The binder covers a patch of its target built around the strand residues S28, A29 and N30. V63, on another strand, lies close by, with the loop residues R21 and C96 also in reach. The patch is mixed: V63 and A29 are greasy, S28 and N30 are polar, and R21 carries a positive charge. The target is a CGCGG family rSAM-modified RiPP protein from Halobacteria, and the sequence shown may be only one domain of it.

Target sequence: MTTDSRPADHDRETPDSATDRVHDTSWSANLEHPRHAADRDLVVSEAVAAVEHTTAGHHVNLVTHGDHGHPETYLYDALAERFDGVAYEYVEQCGCGGHVTRVYVE

The binder is a nanobody, a single antibody domain that usually grips through three loops, CDR1, CDR2 and CDR3. Residues are counted straight along each chain as shown, not by an antibody numbering scheme.

Starting binder sequence: EVQLVESGGGLVQPGGSLRLSCAASGSIDHFGDMAWYRQAPGKGRELVAGIQFAGFPDYADSVKGRFTISRDNAKNTLYLQMNSLRPEDTAVYYCAFGDGGSLEEDAFDYWGQGTLVTVSS

A model of the two together, with the target as the first chain:
Amino acid sequence: MTTDSRPADHDRETPDSATDRVHDTSWSANLEHPRHAADRDLVVSEAVAAVEHTTAGHHVNLVTHGDHGHPETYLYDALAERFDGVAYEYVEQCGCGGHVTRVYVE
Amino acid sequence: EVQLVESGGGLVQPGGSLRLSCAASGSIDHFGDMAWYRQAPGKGRELVAGIQFAGFPDYADSVKGRFTISRDNAKNTLYLQMNSLRPEDTAVYYCAFGDGGSLEEDAFDYWGQGTLVTVSS
Repeated sequence: MTTDSRPADHDRETPDSATDRVHDTSWSANLEHPRHAADRDLVVSEAVAAVEHTTAGHHVNLVTHGDHGHPETYLYDALAERFDGVAYEYVEQCGCGGHVTRVYVE
Repeated sequence: EVQLVESGGGLVQPGGSLRLSCAASGSIDHFGDMAWYRQAPGKGRELVAGIQFAGFPDYADSVKGRFTISRDNAKNTLYLQMNSLRPEDTAVYYCAFGDGGSLEEDAFDYWGQGTLVTVSS
């Protein structure tokens, strides 16, 4: 099995995740892909990236994979540690099975 | 990789109805964002209606009350029921699929080839 992780390194906006793009409106970050189910640290890192890439005056709904349980057990401490004074609230578990946390970016 | 195939377009008189379908296939996460966009001759492409992966449907103001979007998650198929059609609804209608977190055009990674809707007496 090869360790080559990419086809070319010449004109990349290479992240295939919306969490690496700056959002000038309120939006929802889908953290329920199979890769997220397999990797809780990825959920945390992409949740942080989603908040970082949400412009002031907007919110992001972090929809985290249900396999990791309620996000209060693993995500909220990371958000509070990374973002001083950030406001967030648990909204609901969606029909998709994911847990919805709304983070308000000032 | 996602492939999208639209169907259901055609010629219809004003006041008529059409139902568009978009079958999605390939390597799909089950709950992507999906939308219908349309482009009339000489105009830019505009959102008609969409469903975010976890959200309610949203509609352009010009079609509210006349069009209904729905999705069959088991078949990965998006539908657009178009009632009370008007000549200004004449356009090529495109299905879009993405994971960008919104219904804005740049949030969609995959687009169909389009299906033509003509509303004319």

In the starting model, the binder's F31 (CDR1) rests against target C96, and F53 (CDR2) lies over S28, A29, N30 and V63. In CDR3, D99 hydrogen-bonds to N30 and H33, the backbone of G100 to R21, and the backbone of G101 to the backbone of S28. Structures and outcomes alike are computed, and no experiment has checked any of them. Each step below changes the working design, meaning the best one so far; the starting binder is the first to hold that place.

G101F: good idea or bad idea for binding? Bad idea; predicted binding drops, and the working design stays as it was. G101 sits in CDR3, where its backbone pairs with the backbone of target S28. The model of the variant doesn't settle on a placement for F101, so its new contacts can't be read. A likely reason is size: a large ring replaces a residue with no side chain, right where the two backbones meet.

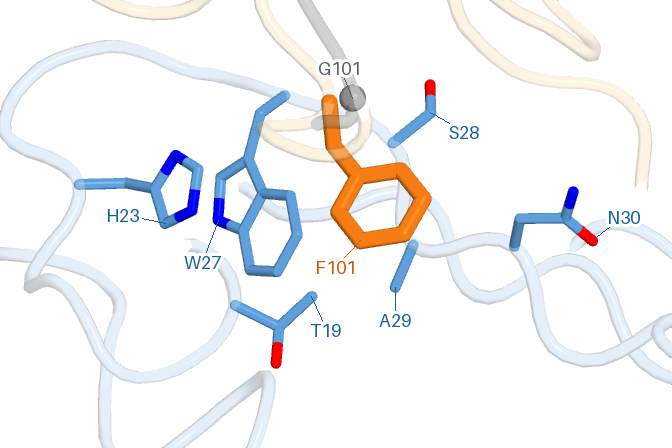
G101F near target residues H23, W27, S28 and N30, with the old side chain in gray, the new one in orange and the target's residues in blue. Dashes in these pictures mark polar contacts in a single prediction; the text goes by what most predictions agree on, which may be fewer bonds.

Does F31S+F53K+D99S impair binding of this binder to the target? Yes, by a wide margin in the prediction, so none of the three mutations is kept. Before the change, F31 touches C96, F53 covers S28, A29, N30 and V63, and D99 hydrogen-bonds to N30 and H33. Afterwards none of the three new residues has a dependable position. Two aromatic rings and one acid are lost together, so the step can't say which loss matters most.

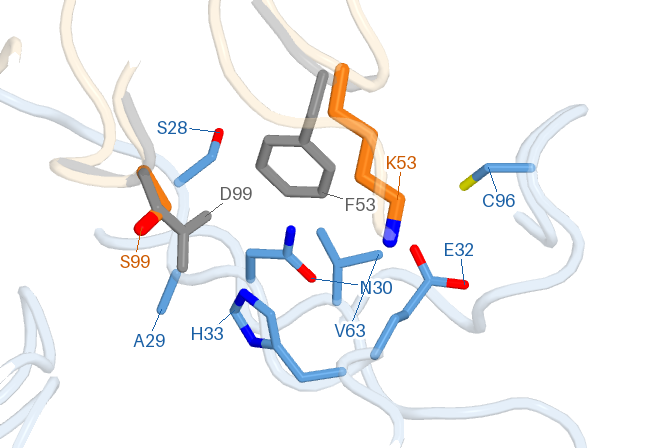
F53K and D99S, laid onto the earlier design's pose, near target residues S28, A29, N30, H33 and V63.

Would G100P make the binder better? Probably not; it looks much worse, and G100 stays. This CDR3 glycine uses its backbone to hydrogen-bond with target R21. Proline stiffens the chain, which probably disturbs a contact that depends on the backbone's shape. The model gives no reliable view of what P100 does instead.

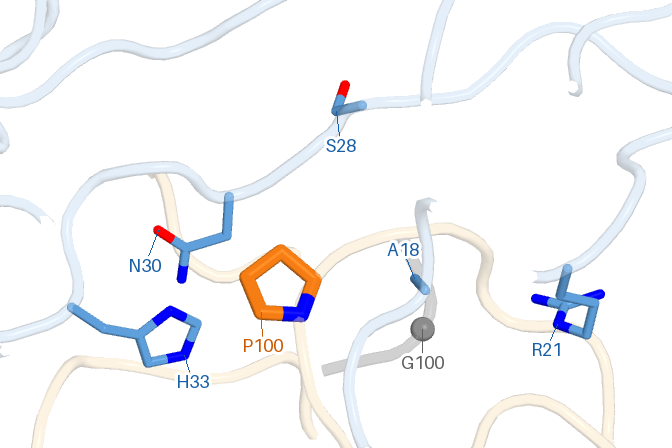
G100P, laid onto the earlier design's pose, near target residues A18, R21 and S28.

Were the binder to carry Q52D, how would it fare against the target relative to the working design? Likely far better, so D52 is carried forward. Q52, in CDR2, only grazes target S28, whereas D52 forms a hydrogen bond with it. Two neighbors on the binder also gain contacts: F56 now touches V91, and E104 touches T25. The shorter, negatively charged side chain seems to suit this polar spot better than glutamine does.

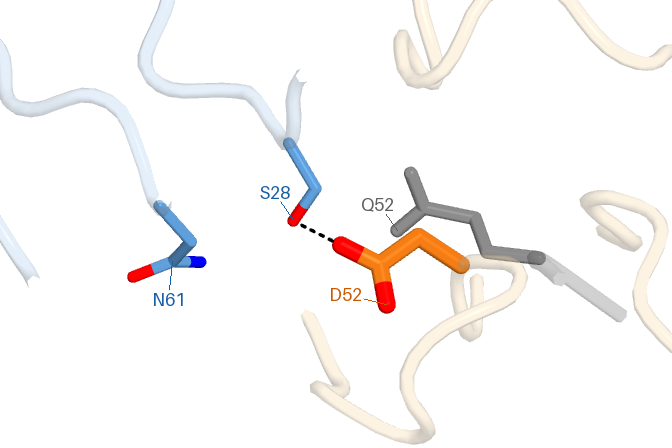
Q52D near target residues S28 and N61.

Claim: the F56D variant and the working design bind the target about equally. True or false? False; the variant is predicted to bind far worse, and F56 is retained. This CDR2 phenylalanine packs against target N61, V91 and V100. D56 has no trustworthy placement in the model. The likely trouble is a small charged group standing in for a greasy ring beside two valines.

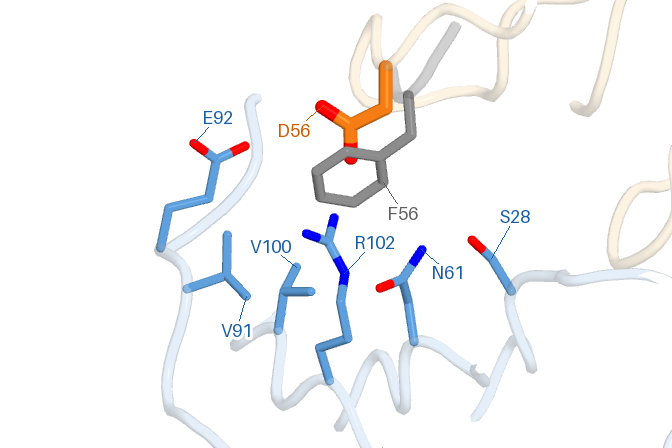
F56D, laid onto the earlier design's pose, near target residues N61, V91 and V100.

State how the D52G substitution alters the interaction between the binder and the target. It is predicted to weaken it greatly, so D52 remains. Glycine has no side chain, and so nothing with which to replace the aspartate's hydrogen bond to S28. That simple loss is the probable reason, although the variant's own pose is too uncertain to inspect.

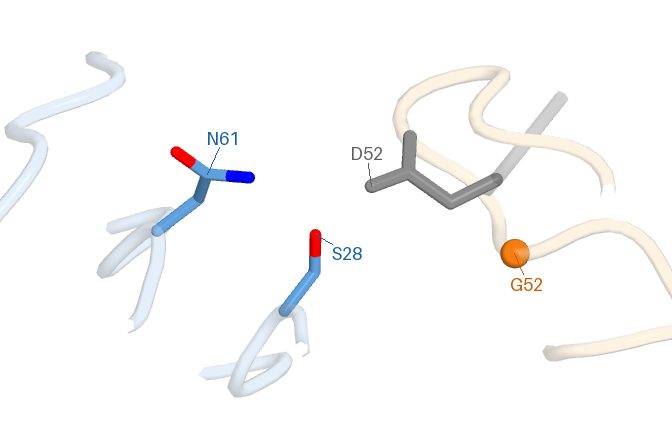
D52G near target residues S28 and N61.

F56L: good idea or bad idea for binding? Bad idea; the predicted loss is large, and the mutation is dropped. L56 is still greasy and still reaches N61 and V100, but it touches E92 where F56 touched V91. Elsewhere, the binder's A54 picks up V63 and C94, while F31 lets go of C96. Leucine is smaller than phenylalanine and has no flat ring, which may be why being greasy isn't enough here.

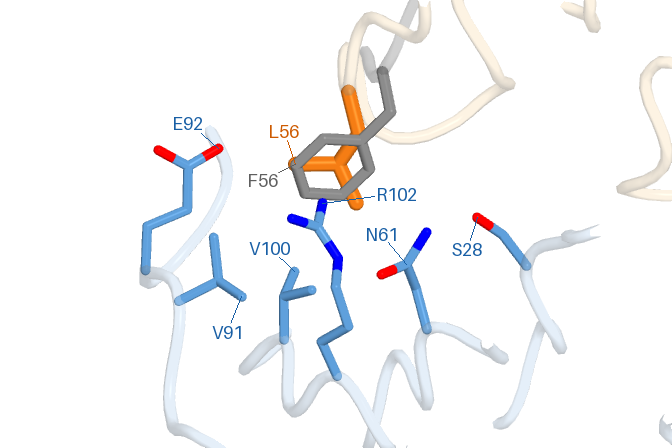
F56L near target residues N61, V91, E92 and V100.

Does A107Y impair binding of this binder to the target? Yes, the prediction is worse, and A107 stays in the working design. Yet the contacts seem to improve. A107, late in CDR3, only brushes R21, while Y107 packs against both R21 and H23 and hydrogen-bonds to them. Nothing in these contacts explains the decline, a reminder that a fuller list of contacts need not mean a better binder.

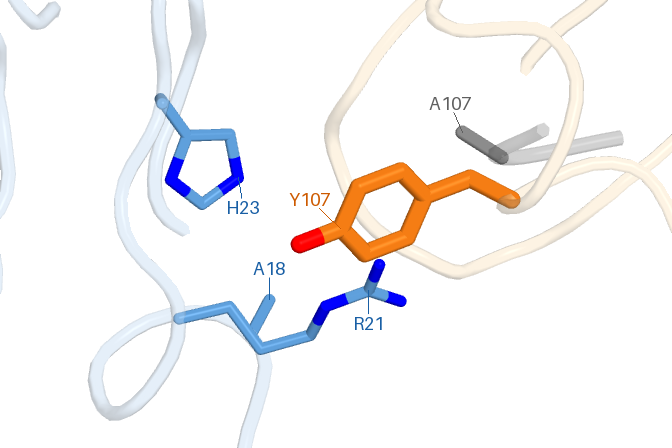
A107Y near target residues A18, R21 and H23.

Would F53N make the binder better? Probably not; it looks far worse, and F53 is kept. The phenylalanine lies across S28, A29, N30 and V63. Asparagine is smaller and polar, so it probably can't cover the greasy part of that surface. Its actual position is left unresolved by the model.

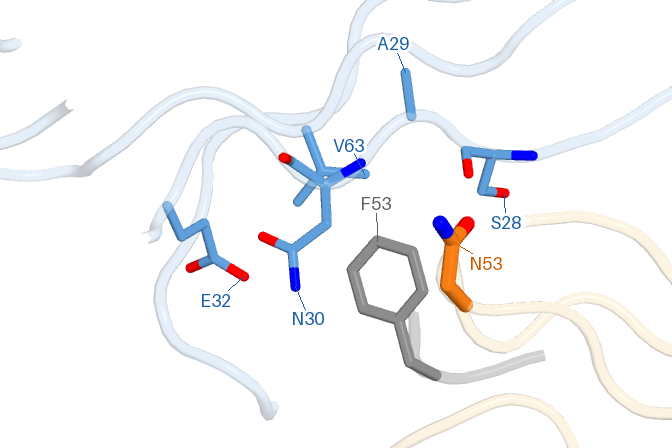
F53N, laid onto the earlier design's pose, near target residues S28, A29, N30 and V63.

Were the binder to carry F53W, how would it fare against the target relative to the working design? Likely worse, so the phenylalanine holds its place. W53 keeps every one of the old neighbors, S28, A29, N30 and V63, and its side chain adds a hydrogen bond to the backbone of S28. The contacts therefore don't account for the result. Tryptophan's extra bulk may fit less comfortably, but that is only a guess.

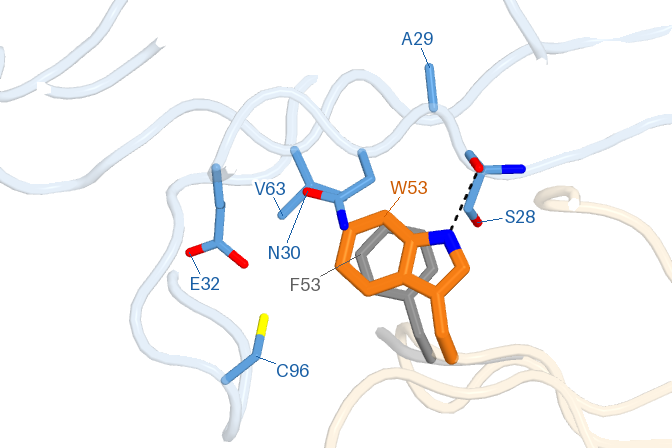
F53W near target residues S28, A29, N30 and V63.

Claim: the D52Y+G101S+S102G variant and the working design bind the target about equally. True or false? False; the variant is predicted to bind far worse, and all three mutations are left out. D52 had its hydrogen bond to S28, G101 its backbone pairing with the same residue, and S102 only light touches on R21, H23, T25 and W27. None of the replacements can be placed with confidence. Losing the acid at 52 could be part of the problem, but the three changes can't be separated.

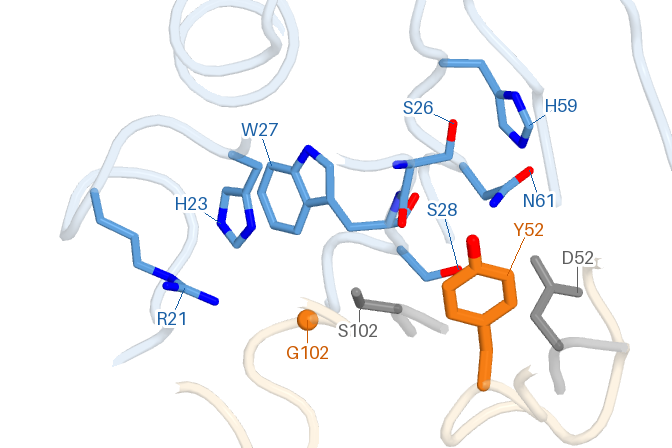
D52Y and S102G near target residues R21, H23, W27 and S28.

State how the H30S+G100S+A107W substitution alters the interaction between the binder and the target. It is predicted to strengthen it, and all three mutations join the working design. The clearest change is W107, which packs on A18, R21 and H23 where A107 merely brushed R21. In CDR1, S30 lightly touches N30 and H33, where H30 had no steady contact. S100 keeps only light contacts, with A18, W27 and S28. The broad tryptophan ring is a plausible contributor, but no step isolates it, so the gain belongs to the set.

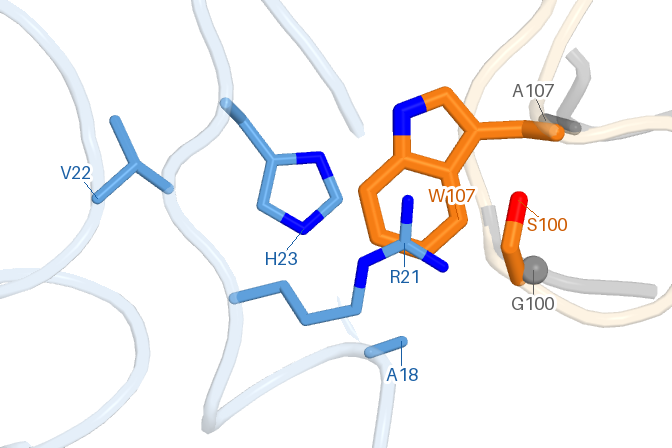
A107W and G100S near target residues A18, R21 and H23.

S102T: good idea or bad idea for binding? Bad idea; predicted binding falls, and S102 stays. The serine, in CDR3, touches H23, T25 and W27 only lightly. T102 packs more firmly on H23 and W27, and the whole pose shifts. The binder's E104 then packs on and hydrogen-bonds to H23, and D106 forms a salt bridge with R21. These gains don't explain the poorer result.

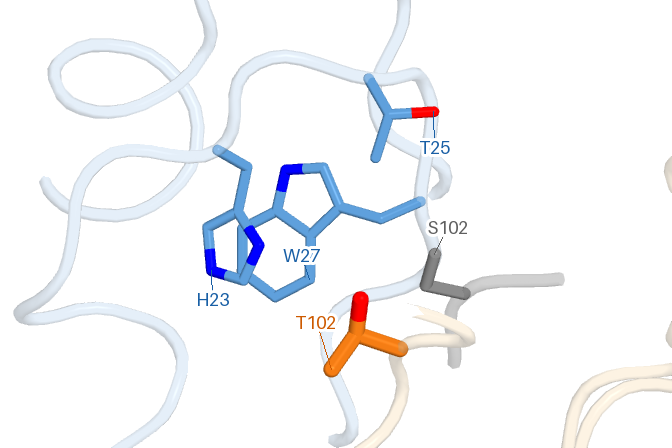
S102T near target residues H23, T25 and W27.

Does D52M impair binding of this binder to the target? Yes, severely according to the prediction, and D52 is retained. Methionine is greasy and uncharged, and it only skims S28 where aspartate makes a hydrogen bond. The pose moves as well, and F56 loses its contacts with N61 and V91. Swapping a polar partner for a greasy one beside S28 is the likely fault.

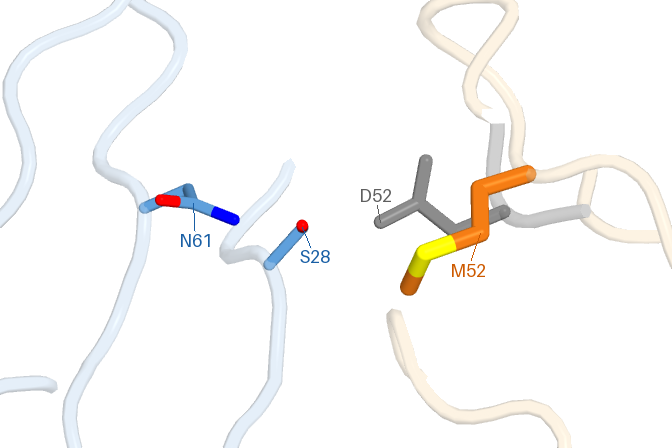
D52M near target residues S28 and N61.

Would D52R make the binder better? Probably not; it looks far worse, so the aspartate remains. Arginine is long and positively charged, the opposite of aspartate in both respects. It can form hydrogen bonds, but the model shows no dependable one to S28. Size, charge or both may be to blame.

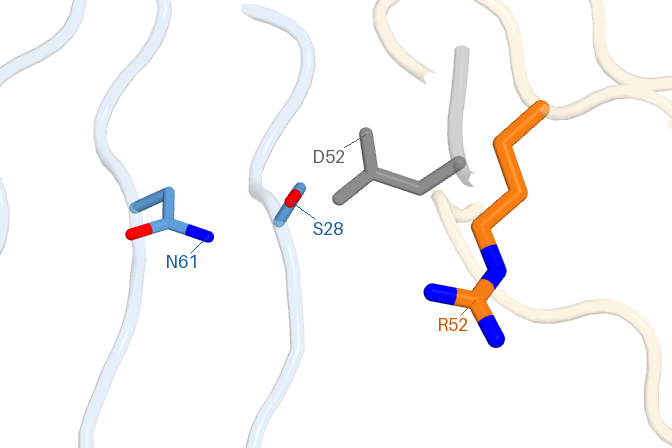
D52R near target residues S28 and N61.

Were the binder to carry S102N, how would it fare against the target relative to the working design? Likely better, and N102 is carried forward. The serine made only passing contact with H23, T25 and W27. N102 packs on H23 and W27 and also hydrogen-bonds to H23. Asparagine is larger than serine and still polar, which probably lets it do both jobs.

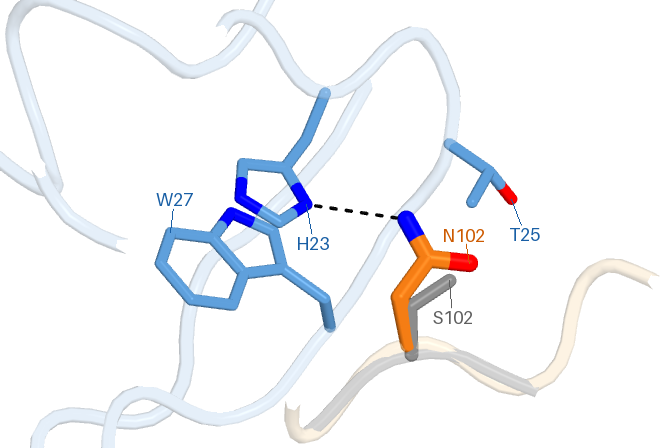
S102N near target residues H23, T25 and W27.

Claim: the F53L variant and the working design bind the target about equally. True or false? False; the variant is predicted to bind far worse, and F53 stays. L53 still packs on S28, N30 and V63 but loses A29. Other parts of the binder gain: D29 meets P34, while S30 and D99 each hydrogen-bond to N30. These don't rescue the prediction, perhaps because leucine lacks the broad, flat ring.

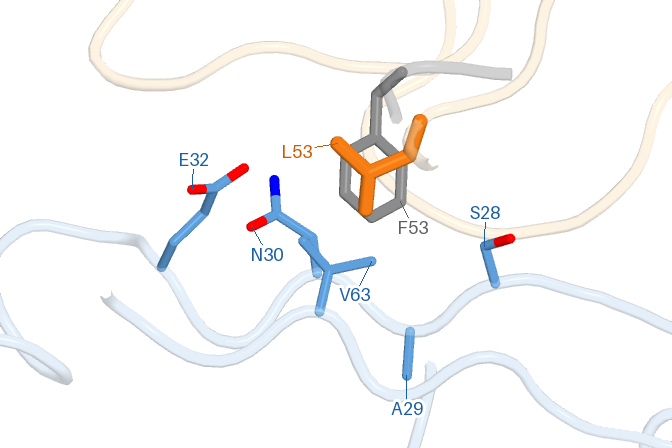
F53L near target residues S28, A29, N30 and V63.

State how the F53Q+S100E+G101V substitution alters the interaction between the binder and the target. It is predicted to weaken it greatly, and none of the three is adopted. F53 had its broad packing, S100 its light touches on A18, W27 and S28, and G101 its backbone bond to S28. The new residues have no clear positions. Replacing an aromatic ring with a polar chain may well hurt, but the blame can't be divided.

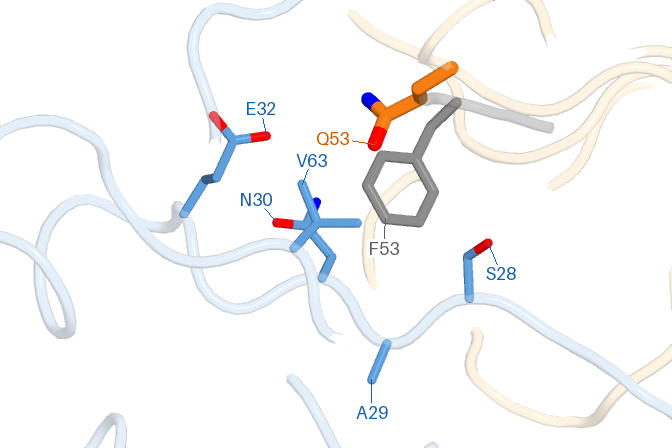
F53Q, laid onto the earlier design's pose, near target residues S28, A29, N30 and V63.

F31L+F53Y+S100I: good idea or bad idea for binding? Bad idea; the predicted drop is large, and the working design is unchanged. F31 had rested on C96, F53 on S28, A29, N30 and V63, and S100 had lightly touched A18, W27 and S28. None of the new side chains is placed reliably. Tyrosine keeps a ring at 53 but adds a polar group, so that swap may matter, though its two companions could be responsible instead.

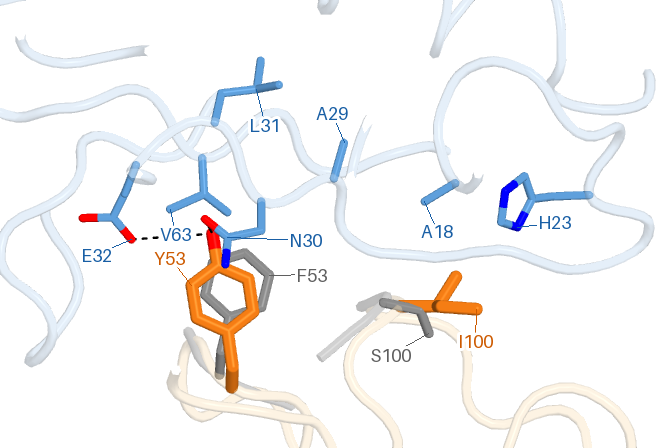
F53Y and S100I near target residues A18, A29, N30 and V63.

The best design overall is therefore the one that carries H30S, Q52D, G100S, S102N and A107W, and it is predicted to bind far better than the starting binder.

Final binder sequence: EVQLVESGGGLVQPGGSLRLSCAASGSIDSFGDMAWYRQAPGKGRELVAGIDFAGFPDYADSVKGRFTISRDNAKNTLYLQMNSLRPEDTAVYYCAFGDSGNLEEDWFDYWGQGTLVTVSS

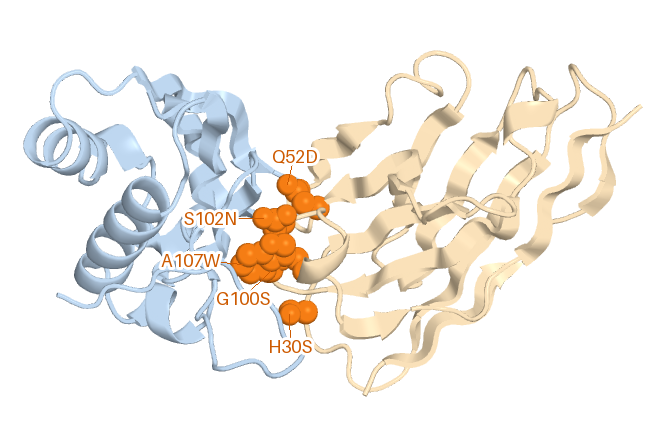
The whole final complex, with the target in pale blue, the binder in pale orange and the side chains that differ from the start as orange spheres.

What does this target want from a binder? Above all, the predictions favor two phenylalanines in CDR2. F53 covers S28, A29, N30 and V63, and F56 covers N61, V91, E92 and V100. At 53, asparagine, leucine and tryptophan each do worse on their own; at 56, so do aspartate and leucine. Greasy character alone is not enough at either position.

Between the strands' greasy spots, S28 calls for a small acid. D52 outdoes glutamine, glycine, methionine and arginine in single swaps. In CDR3, a polar side chain of middling size suits position 102, where N102 bonds to H23 and packs on H23 and W27, while serine and threonine fare worse. Position 101 is best left as glycine, whose backbone pairs with S28: phenylalanine is worse there, and serine and valine appear only in losing combinations.

Other lessons are looser. W107 packs on R21 and H23, but its benefit is tied to S30 and S100, and tyrosine at 107 does worse in an earlier background. F31, which rests on C96, seems worth keeping, though it was changed only alongside other residues. Proline at 100 is best avoided. Finally, added contacts deserve caution: A107Y, F53W and S102T all gain some, and all are predicted to bind worse.